Designing a small helical protein against a DUF732 domain

The target is a DUF732 domain-containing protein from Streptosporangiales, and the chain shown may be one domain of it. The binder is a 64-residue miniprotein built mostly of helices.

Target sequence: MLGATACGSEGGTSASSARPSKSSSAQAPKREAPIETGIPPSPGARARAAYLAALQAIDPEIVHGKPDKAIDRGRNQCTSVKSRPGDRAYLLKTTNIRFTAPGHSQGFGAAKAQRILKAVRAYICPTY

Starting binder: QDFEFASSRLFRIYNRAERRYERFLGRGSERYLRFRNRLIDFLIERPGASADEIFRSIRRFFRQ

Computed backbone of the complex, before any changes:
């Protein structure tokens, strides 16, 4: 039991505990989507679930078994929202371009694009 | 309401590039998301861009 004995402390404690312990967690994964680009981070679990449910209610083909892609498309759409928050025509156009699916190669149309945009604003970038 | 659809050509270019570069740049990566933003802005601002102009814009992104 070498526990707290001073005899062997040099091998265990002296080498690293003072210097590296202060920096090892600097690589936190929270930094994957920096705010400086206008692309928000992925939403937390509750907002993610609400976003995906909203998209499902609009048309199940919007997500089409690819929830992470639907979230990333929403994150990208948030940059358009930040850039031109009052330009409805631009926001609907960019939403319709970004959100496509098999059988909907030219988007889901104006009515569904408006509902998709509303879900993006509510759940992906509510503070924009 | 005043809704403007992109041409089928622009949809095809954007969707093909999205699929092609997702694997190359990594799903969800910042570089991939910035690439998608760069491409959509170019296509909207240059709706008549030639294939060569579009390809050159993509290549310029990858030279950064």
């Amino acid at each position: 039991m070498l526990g707290a004995t001073a005899c062997g402390s040099e091998g265990g404690t002296s080498a690293s505990s003072a210097r590296p312990s202060k920096s090892s967690s600097a690589q936190a994964p929270k930094r994957e989507a920096p705010i400086e680009t206008g692309i928000p981070p992925s939403p937390g679990a509750r907002a993610r679930a609400a976003y995906l449910a909203a998209l499902q209610a609009i048309d199940p083909e919007i997500v089409h078994g690819k929830p992470d892609k639907a979230i990333d498309r929403g994150r990208n759409q948030c940059t358009s929202v930040k850039s031109r928050p009052g330009d409805r025509a631009y926001l609907l156009k960019t939403t319709n371009i970004r959100f496509t699916a098999p059988g909907h190669s030219q988007g889901f149309g104006a009515a569904k694009a408006q509902r998709i945009l509303k879900a993006v604003r509510a759940y992906i970038c509510p503070t924009y | 309401q005043d809704f403007e659809f992109a041409s089928s050509r622009l949809f095809r270019i954007y969707n093909r590039a999205e699929r092609r570069y997702e694997r190359f740049l990594g799903r969800g990566s910042e570089r991939y998301l910035r690439f998608r933003n760069r491409l959509i802005d170019f296509l909207i601002e240059r709706p008549g861009a030639s294939a060569d102009e579009i390809f050159r814009s993509i290549r310029r992104f990858f030279r950064q």

The chemical problem is a mixed surface. The target offers small greasy spots, at Ile39, Leu92, Ile97 and Ala110, set among basic side chains such as Lys69, Arg73, Arg84, Lys93 and Arg98. Asp72 adds a lone negative charge, and Asn76, Asn96 and Thr100 add polar groups. A binder must cover the greasy spots, answer the charges and leave few polar groups unpaired.

The starting binder tries all three. Its Phe3, Phe5 and Phe11 lie over the region around target Asn96, its Glu18 and Glu22 form salt bridges with target Arg73 and Lys69, and its Leu33, Asn37, Ile40 and Ile44 line a second helix against the target. The structures are models, and each verdict on binding is a prediction computed from the modelled interface, not a measurement; whether any of these proteins really binds is unknown.

The first mutant carries two changes, Leu10 to Glu and Ile40 to Leu. Leu10, in the binder's first helix, has no steady contact with the target, while Ile40, in the second, packs against target Thr94, Ile97 and Arg98. The pair is predicted to be strongly helpful, and it becomes the working design. Yet Glu10 also lacks a steady contact, and Leu40 covers the same three residues, so the contacts don't explain the gain or say which change earns it.

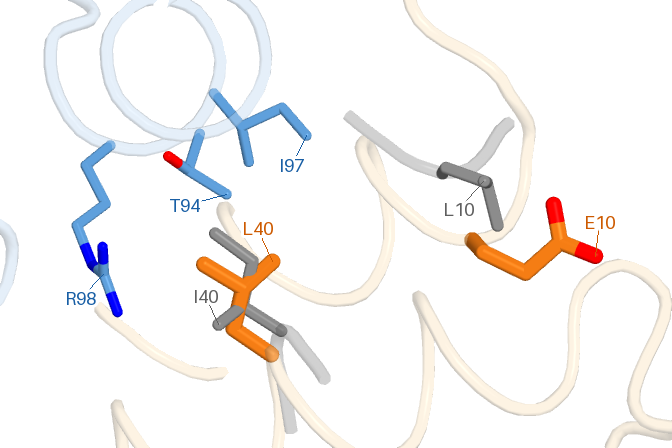
Close-up of Ile40 to Leu and Leu10 to Glu, with the old side chains gray, the new ones orange and target Thr94, Ile97 and Arg98 blue. Each close-up shows one of several predicted models, with close polar atoms joined by dashes; the text goes by what most predictions agree on, which may be fewer bonds.

Next come Gln1 to Val and Phe5 to Leu, both in the binder's opening loop. Gln1 rests on target Ala89, and Phe5 packs against target Asn96, Gly109 and Ala110. Together they are predicted to be harmful, so the working design stays. Val1 loses its contact and Leu5 only grazes target Lys93 and Asn96; the likely reason is lost contact area, though the pair can't be split here.

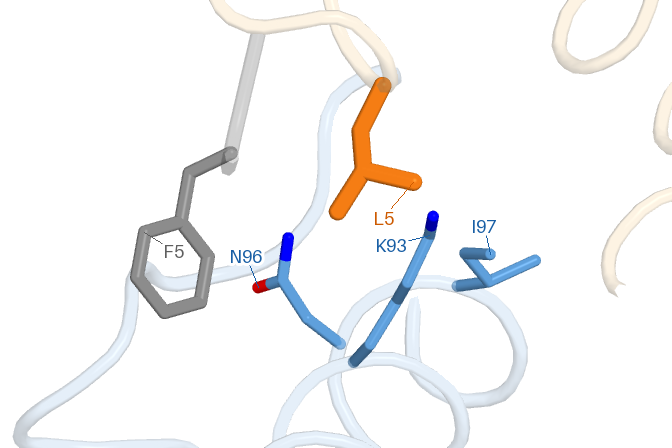
Close-up of Phe5 to Leu, with the old binder laid onto the new pose and target Lys93, Asn96 and Ile97 drawn.

Another mutant combines Asn15 to Thr with Leu33 to Gln. Asn15 hydrogen-bonds to target Thr100. Leu33 packs on target Ile39 and Asp72, and its backbone hydrogen-bonds to target Asn76. This double change is predicted to be severely harmful and is dropped. The model settles on no dependable arrangement, so there are no new contacts to read. One plausible factor is that Gln33 puts a polar group where Leu33 met greasy Ile39.

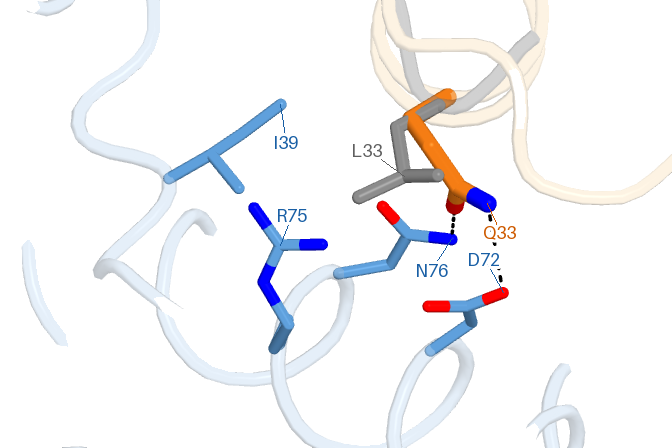
Close-up of Leu33 to Gln, with target Ile39, Asp72, Arg75 and Asn76 drawn.

Ser8 to Ala is a single, small change at the start of the first helix, where Ser8 has no steady contact with the target. It is predicted to be severely harmful, and the working design is kept. Ala8 touches nothing either. The binder shifts in the model and its Phe3 gains packing on target Ala110, but none of this explains so large a loss.

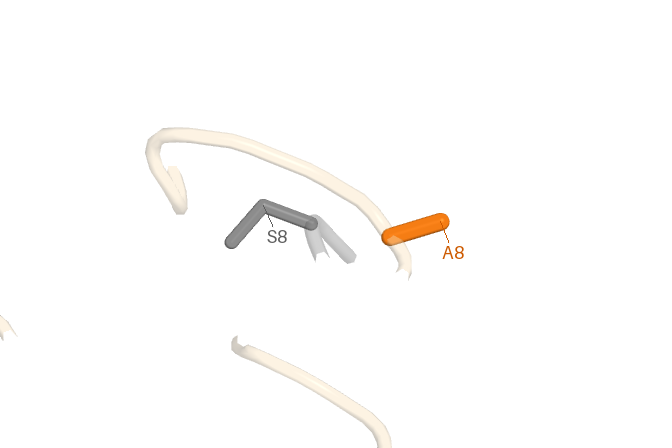
Close-up of Ser8 to Ala, with the old binder laid onto the new pose and no target residue close enough to be drawn.

Now take Arg27 to Gln, in the loop before the second helix, with Arg36 to Leu, within that helix. Arg27 makes no steady contact. Arg36 packs on and hydrogen-bonds to target Asn76, but sits close to target Arg73, a like charge. The pair is predicted to be helpful and is carried forward. Gln27 now packs on target Asp68 and Asp72 and hydrogen-bonds to Asp72, while Leu36 merely brushes Asn76. The binder's Glu22 gains a salt bridge with target Lys69, though it also comes near Asp72. Relief of the repulsion at Arg73 may contribute, but the two changes are not separated.

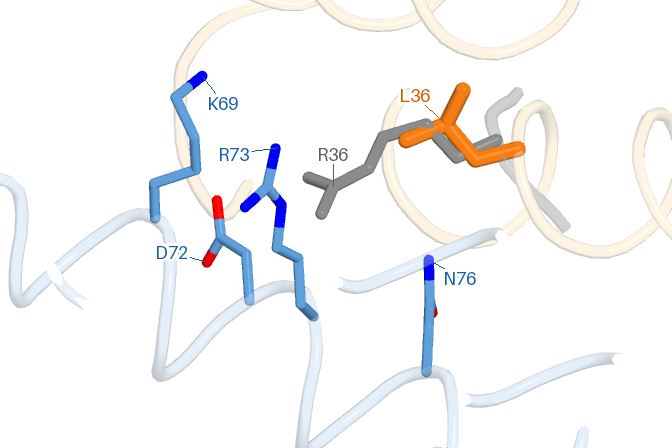
Close-up of Arg36 to Leu, with target Lys69, Asp72, Arg73 and Asn76 drawn.

On this new working design, Gly28 to Asn is paired with Leu33 to Phe. The backbone of Gly28 hydrogen-bonds to target Asp72; Leu33 packs on target Ile39, Asp72 and Asn76, with its backbone bonded to Asn76. The outcome is predicted to be severely harmful, so neither change is kept. Phe33 still packs on the same three residues, but both backbone hydrogen bonds vanish, and the binder's Gln27 loses its contacts with Asp68 and Asp72. The binder's Ile44 gains packing on target Lys93. Losing so many polar contacts at once probably outweighs that.

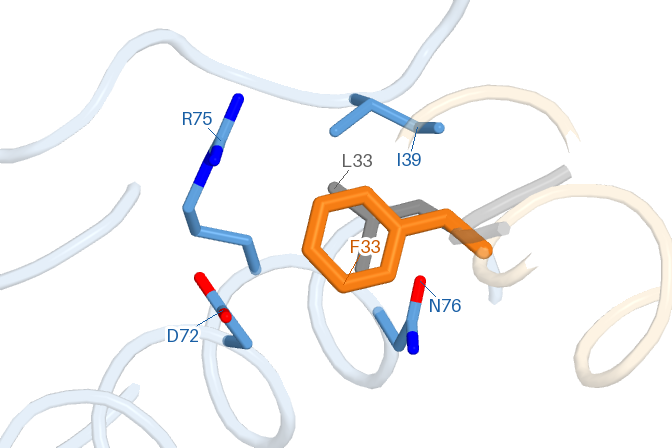
Close-up of Leu33 to Phe, with target Ile39, Asp72, Arg75 and Asn76 drawn.

Ser7 to Val and Arg19 to Glu alter two binder positions with no steady target contact. The mutant is predicted to be harmless, neither gaining nor losing, and the working design stands. Val7 and Glu19 also touch nothing. Elsewhere the binder's Arg38 gains a salt bridge with target Glu36 and its Gln27 loses packing on Asp72, which may roughly cancel.

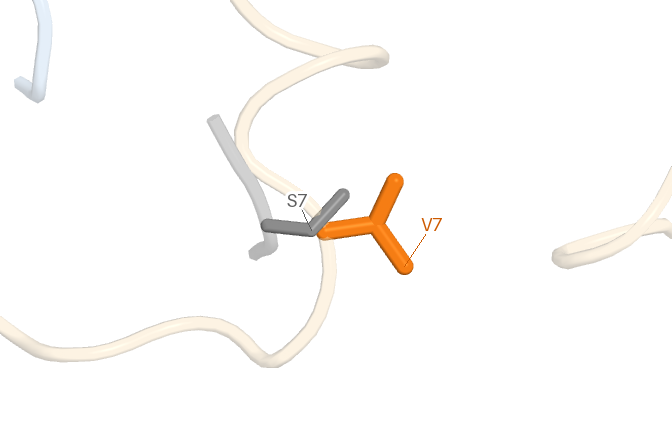
Close-up of Ser7 to Val, with the old binder laid onto the new pose and no target residue close enough to be drawn.

Glu4 to Leu is tried with Ile58 to Val. Glu4, in the opening loop, just reaches target Lys93; Ile58, in the third helix, has no steady contact. The pair is predicted to be harmless, and is not adopted. Leu4 packs on target Leu92 and Ala110, greasy against greasy, but the binder's Phe11 gives up its packing on Asn96, a likely offset. Val58 remains out of contact.

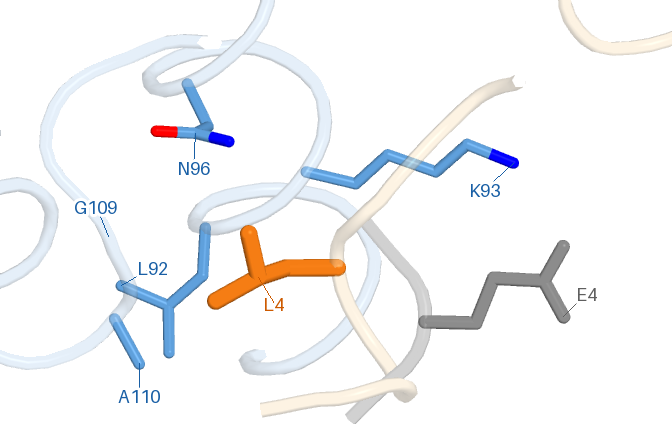
Close-up of Glu4 to Leu, with target Leu92, Lys93, Asn96, Gly109 and Ala110 drawn.

Arg34 to Leu stands alone. Arg34, in the second helix, packs on target Thr37. The change is predicted to be harmless, leaving the working design in place. Leu34 keeps Thr37 and adds target Ile39, as a greasy side chain might, but the extra contact brings no predicted gain.

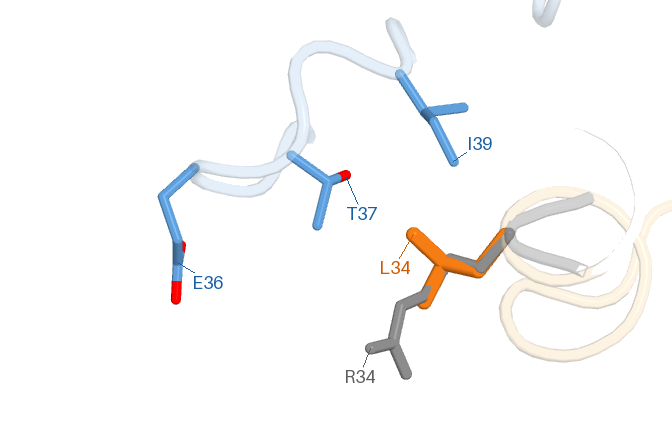
Close-up of Arg34 to Leu, with target Glu36, Thr37 and Ile39 drawn.

Ser8 to Ala returns, now on a working design that carries Gln27 and Leu36. Here Ser8 lightly touches target Gln106. This time the change is predicted to be harmless, and Ser8 is retained. Ala8 makes the same light touch. The earlier severe loss therefore seems to depend on the background, or on the shifted model, rather than on a general need for Ser8.

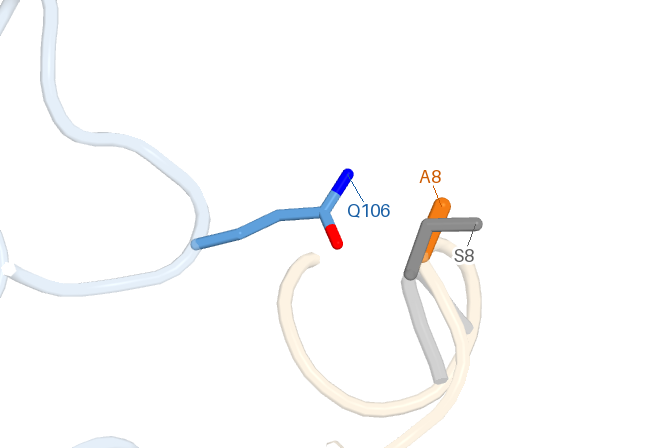
Close-up of Ser8 to Ala, with target Gln106 drawn.

Glu4 to Leu is next tested without a partner, starting from the same faint contact with target Lys93. Alone, too, it is predicted to be harmless, and the working design does not change. Leu4 lightly touches target Ala89, Lys93 and Ala110, and the binder's Glu30 ends up near target Glu36, a like charge. Such glancing contacts probably count for little.

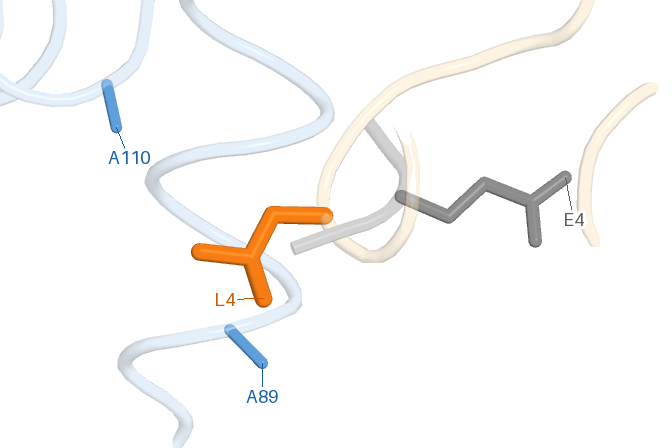
Close-up of Glu4 to Leu, with target Ala89 and Ala110 drawn.

Phe5 to Leu is also isolated. Phe5 now packs on target Lys93, Asn96 and Ala110. By itself the change is predicted to be harmless, though it is not carried forward. Leu5 only skims Lys93, and the binder's Gln27 loses packing on Asp68 and Asp72. So the contacts of Phe5 look dispensable here, and the harm seen earlier may owe something to Val1 or to the older background.

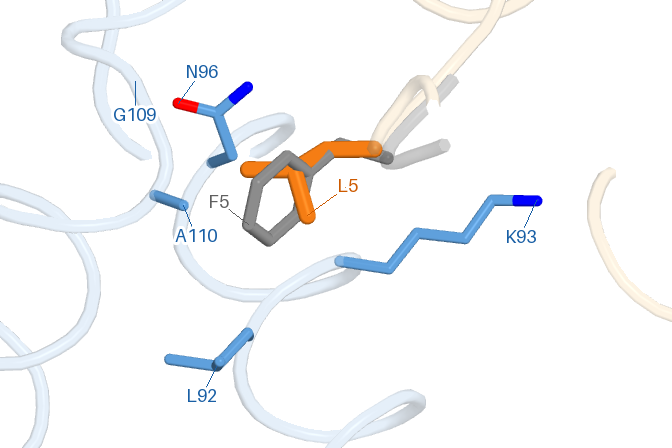
Close-up of Phe5 to Leu, with target Leu92, Lys93, Asn96, Gly109 and Ala110 drawn.

Asn15 to Tyr and Gln27 to Ile replace two polar binder residues. Asn15 hydrogen-bonds to target Thr100; Gln27 packs on target Asp68 and Asp72 and hydrogen-bonds to Asp72. Together the changes are predicted to be harmful and are discarded. Tyr15 barely meets Thr100, and Ile27 packs on target Lys69 instead. The binder's Glu22 no longer sits near Asp72, but that relief is evidently not enough. The likely cost is hydrogen bonding, since the side chain of Ile can form none.

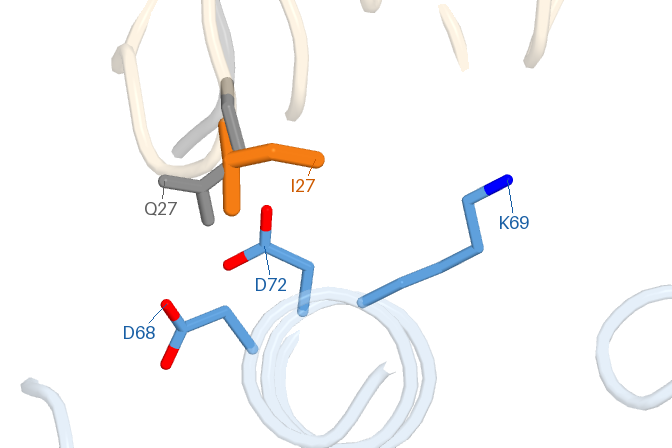
Close-up of Gln27 to Ile, with target Asp68, Lys69 and Asp72 drawn.

Phe3 to Tyr is joined by Glu30 to Arg. Phe3 has no steady contact in this model, and Glu30, in the second helix, just touches target Ile35. The mutant is predicted to be harmless, and the working design is unchanged. Tyr3 still finds no steady contact. Arg30 forms a salt bridge with target Glu36, a sensible pairing of opposite charges, yet it brings no predicted benefit.

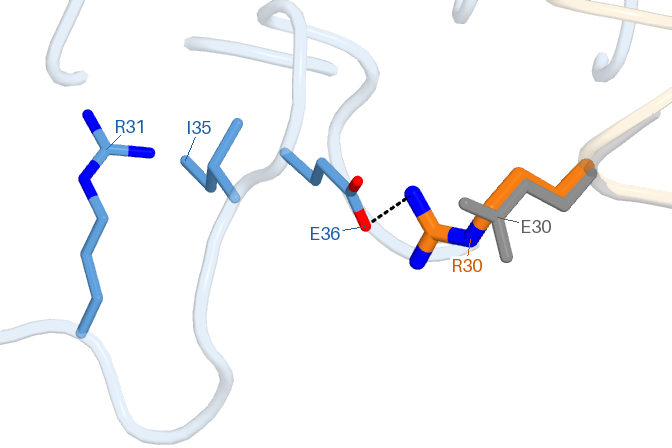
Close-up of Glu30 to Arg, with target Arg31, Ile35 and Glu36 drawn.

A bolder mutant removes two aromatic rings, Phe5 to Arg and Phe11 to Ala. Phe5 packs on target Lys93, Asn96 and Ala110; Phe11 packs on target Asn96, Ile97, Thr100 and Gln106. Perhaps surprisingly, the pair is predicted to be harmless, but it is not taken up. Arg5 has no steady contact, and Ala11 keeps only Ile97 and Gln106. The binder's Phe3 moves onto target Leu92, Lys93 and Asn96, which may compensate, while Gln27 loses packing on Asp72.

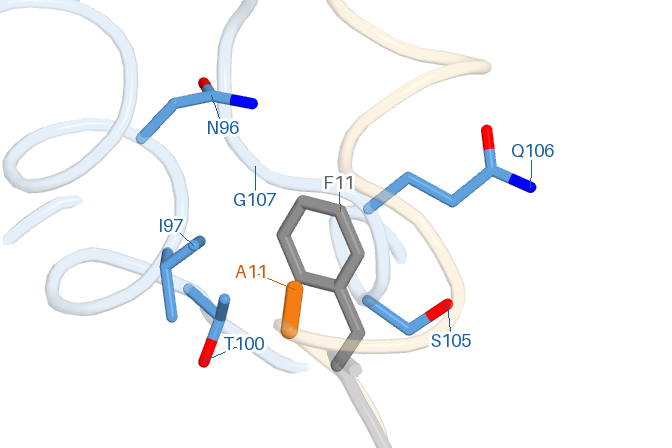
Close-up of Phe11 to Ala, with target Asn96, Ile97, Thr100, Ser105, Gln106 and Gly107 drawn.

Glu10 to Val revisits a position changed at the outset. Glu10 lightly touches target Lys93 and Ile97. This single change is predicted to be helpful, and it enters the working design. Val10 still grazes Ile97, and the binder's Phe3 gains packing on target Leu92, Asn96 and Gly109. A greasy side chain probably suits the neighborhood of Ile97 better than a charged one, although the starting Leu10 made no steady contact there.

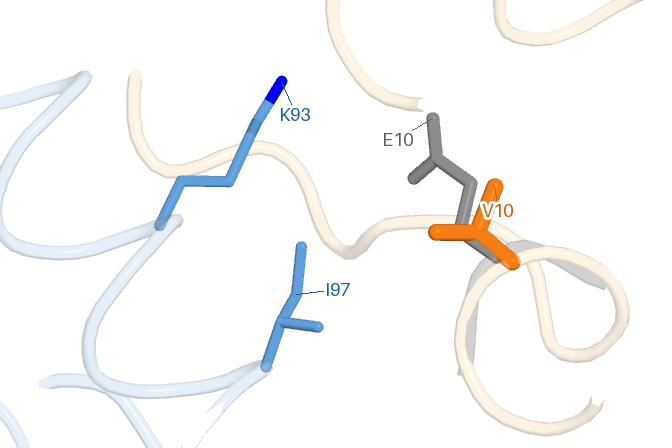
Close-up of Glu10 to Val, with target Lys93 and Ile97 drawn.

Ser8 to Ala is tried once more, on the design with Val10. Ser8 again lightly touches target Gln106. The change is predicted to be harmless, so Ser8 stays. Ala8 makes the same light contact, which fits the lack of any predicted effect.

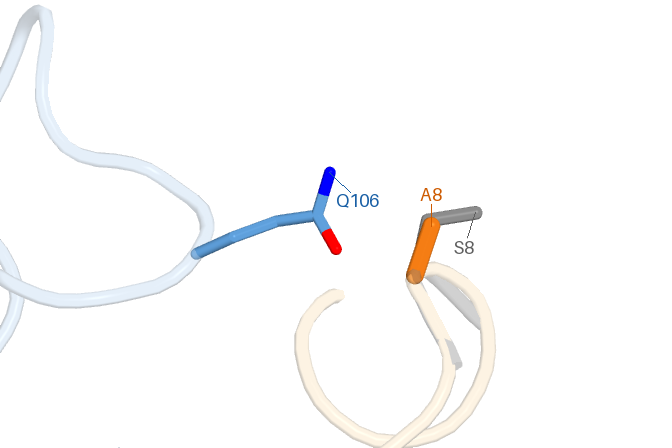
Close-up of Ser8 to Ala, with the old binder laid onto the new pose and target Gln106 drawn.

The best design overall is therefore the one that gained Val10. It differs from the start at four positions, with Val10, Gln27, Leu36 and Leu40, and is predicted to be far better.

Final binder: QDFEFASSRVFRIYNRAERRYERFLGQGSERYLRFLNRLLDFLIERPGASADEIFRSIRRFFRQ

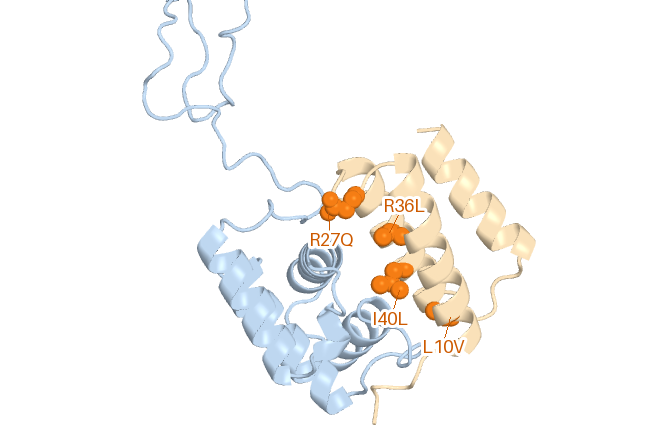
The whole final complex, with the target pale blue, the binder pale orange and the side chains that differ from the start shown as orange spheres.

What does this target want from a binder? The predictions favor a greasy core on the second helix: Leu33 against target Ile39, Asp72 and Asn76, and Leu40 against Thr94, Ile97 and Arg98. Both replacements of Leu33, one polar and one aromatic, go with severe predicted losses, but each had a partner change. Leu40 likewise arrived with a partner, so its own share is unknown. A small greasy residue at position 10 is better supported, because Glu10 to Val helps on its own.

Around target Asp72, the predictions favor a side chain at position 27 that can hydrogen-bond, such as Gln, and Gly at position 28, whose backbone bonds to Asp72. Beside target Arg73, they favor avoiding a positive charge at position 36. These lessons also come from paired changes and deserve some caution. The binder's Glu18, Glu22 and Glu45 pair with target Arg73, Lys69 and Arg84, and its Asn37 hydrogen-bonds to Asn76, Thr79 and Arg98. That is sensible chemistry, but no mutant tests it.

Other positions look tolerant. Glu4, Phe5 and Arg34 can each become Leu with no predicted change, and Ser8 can become Ala in the later backgrounds. Adding a contact at the rim, even a salt bridge, does not reliably help. The things to avoid are a polar side chain in place of Leu33, a greasy one in place of Gln27, and any assumption that a change will behave the same in every background.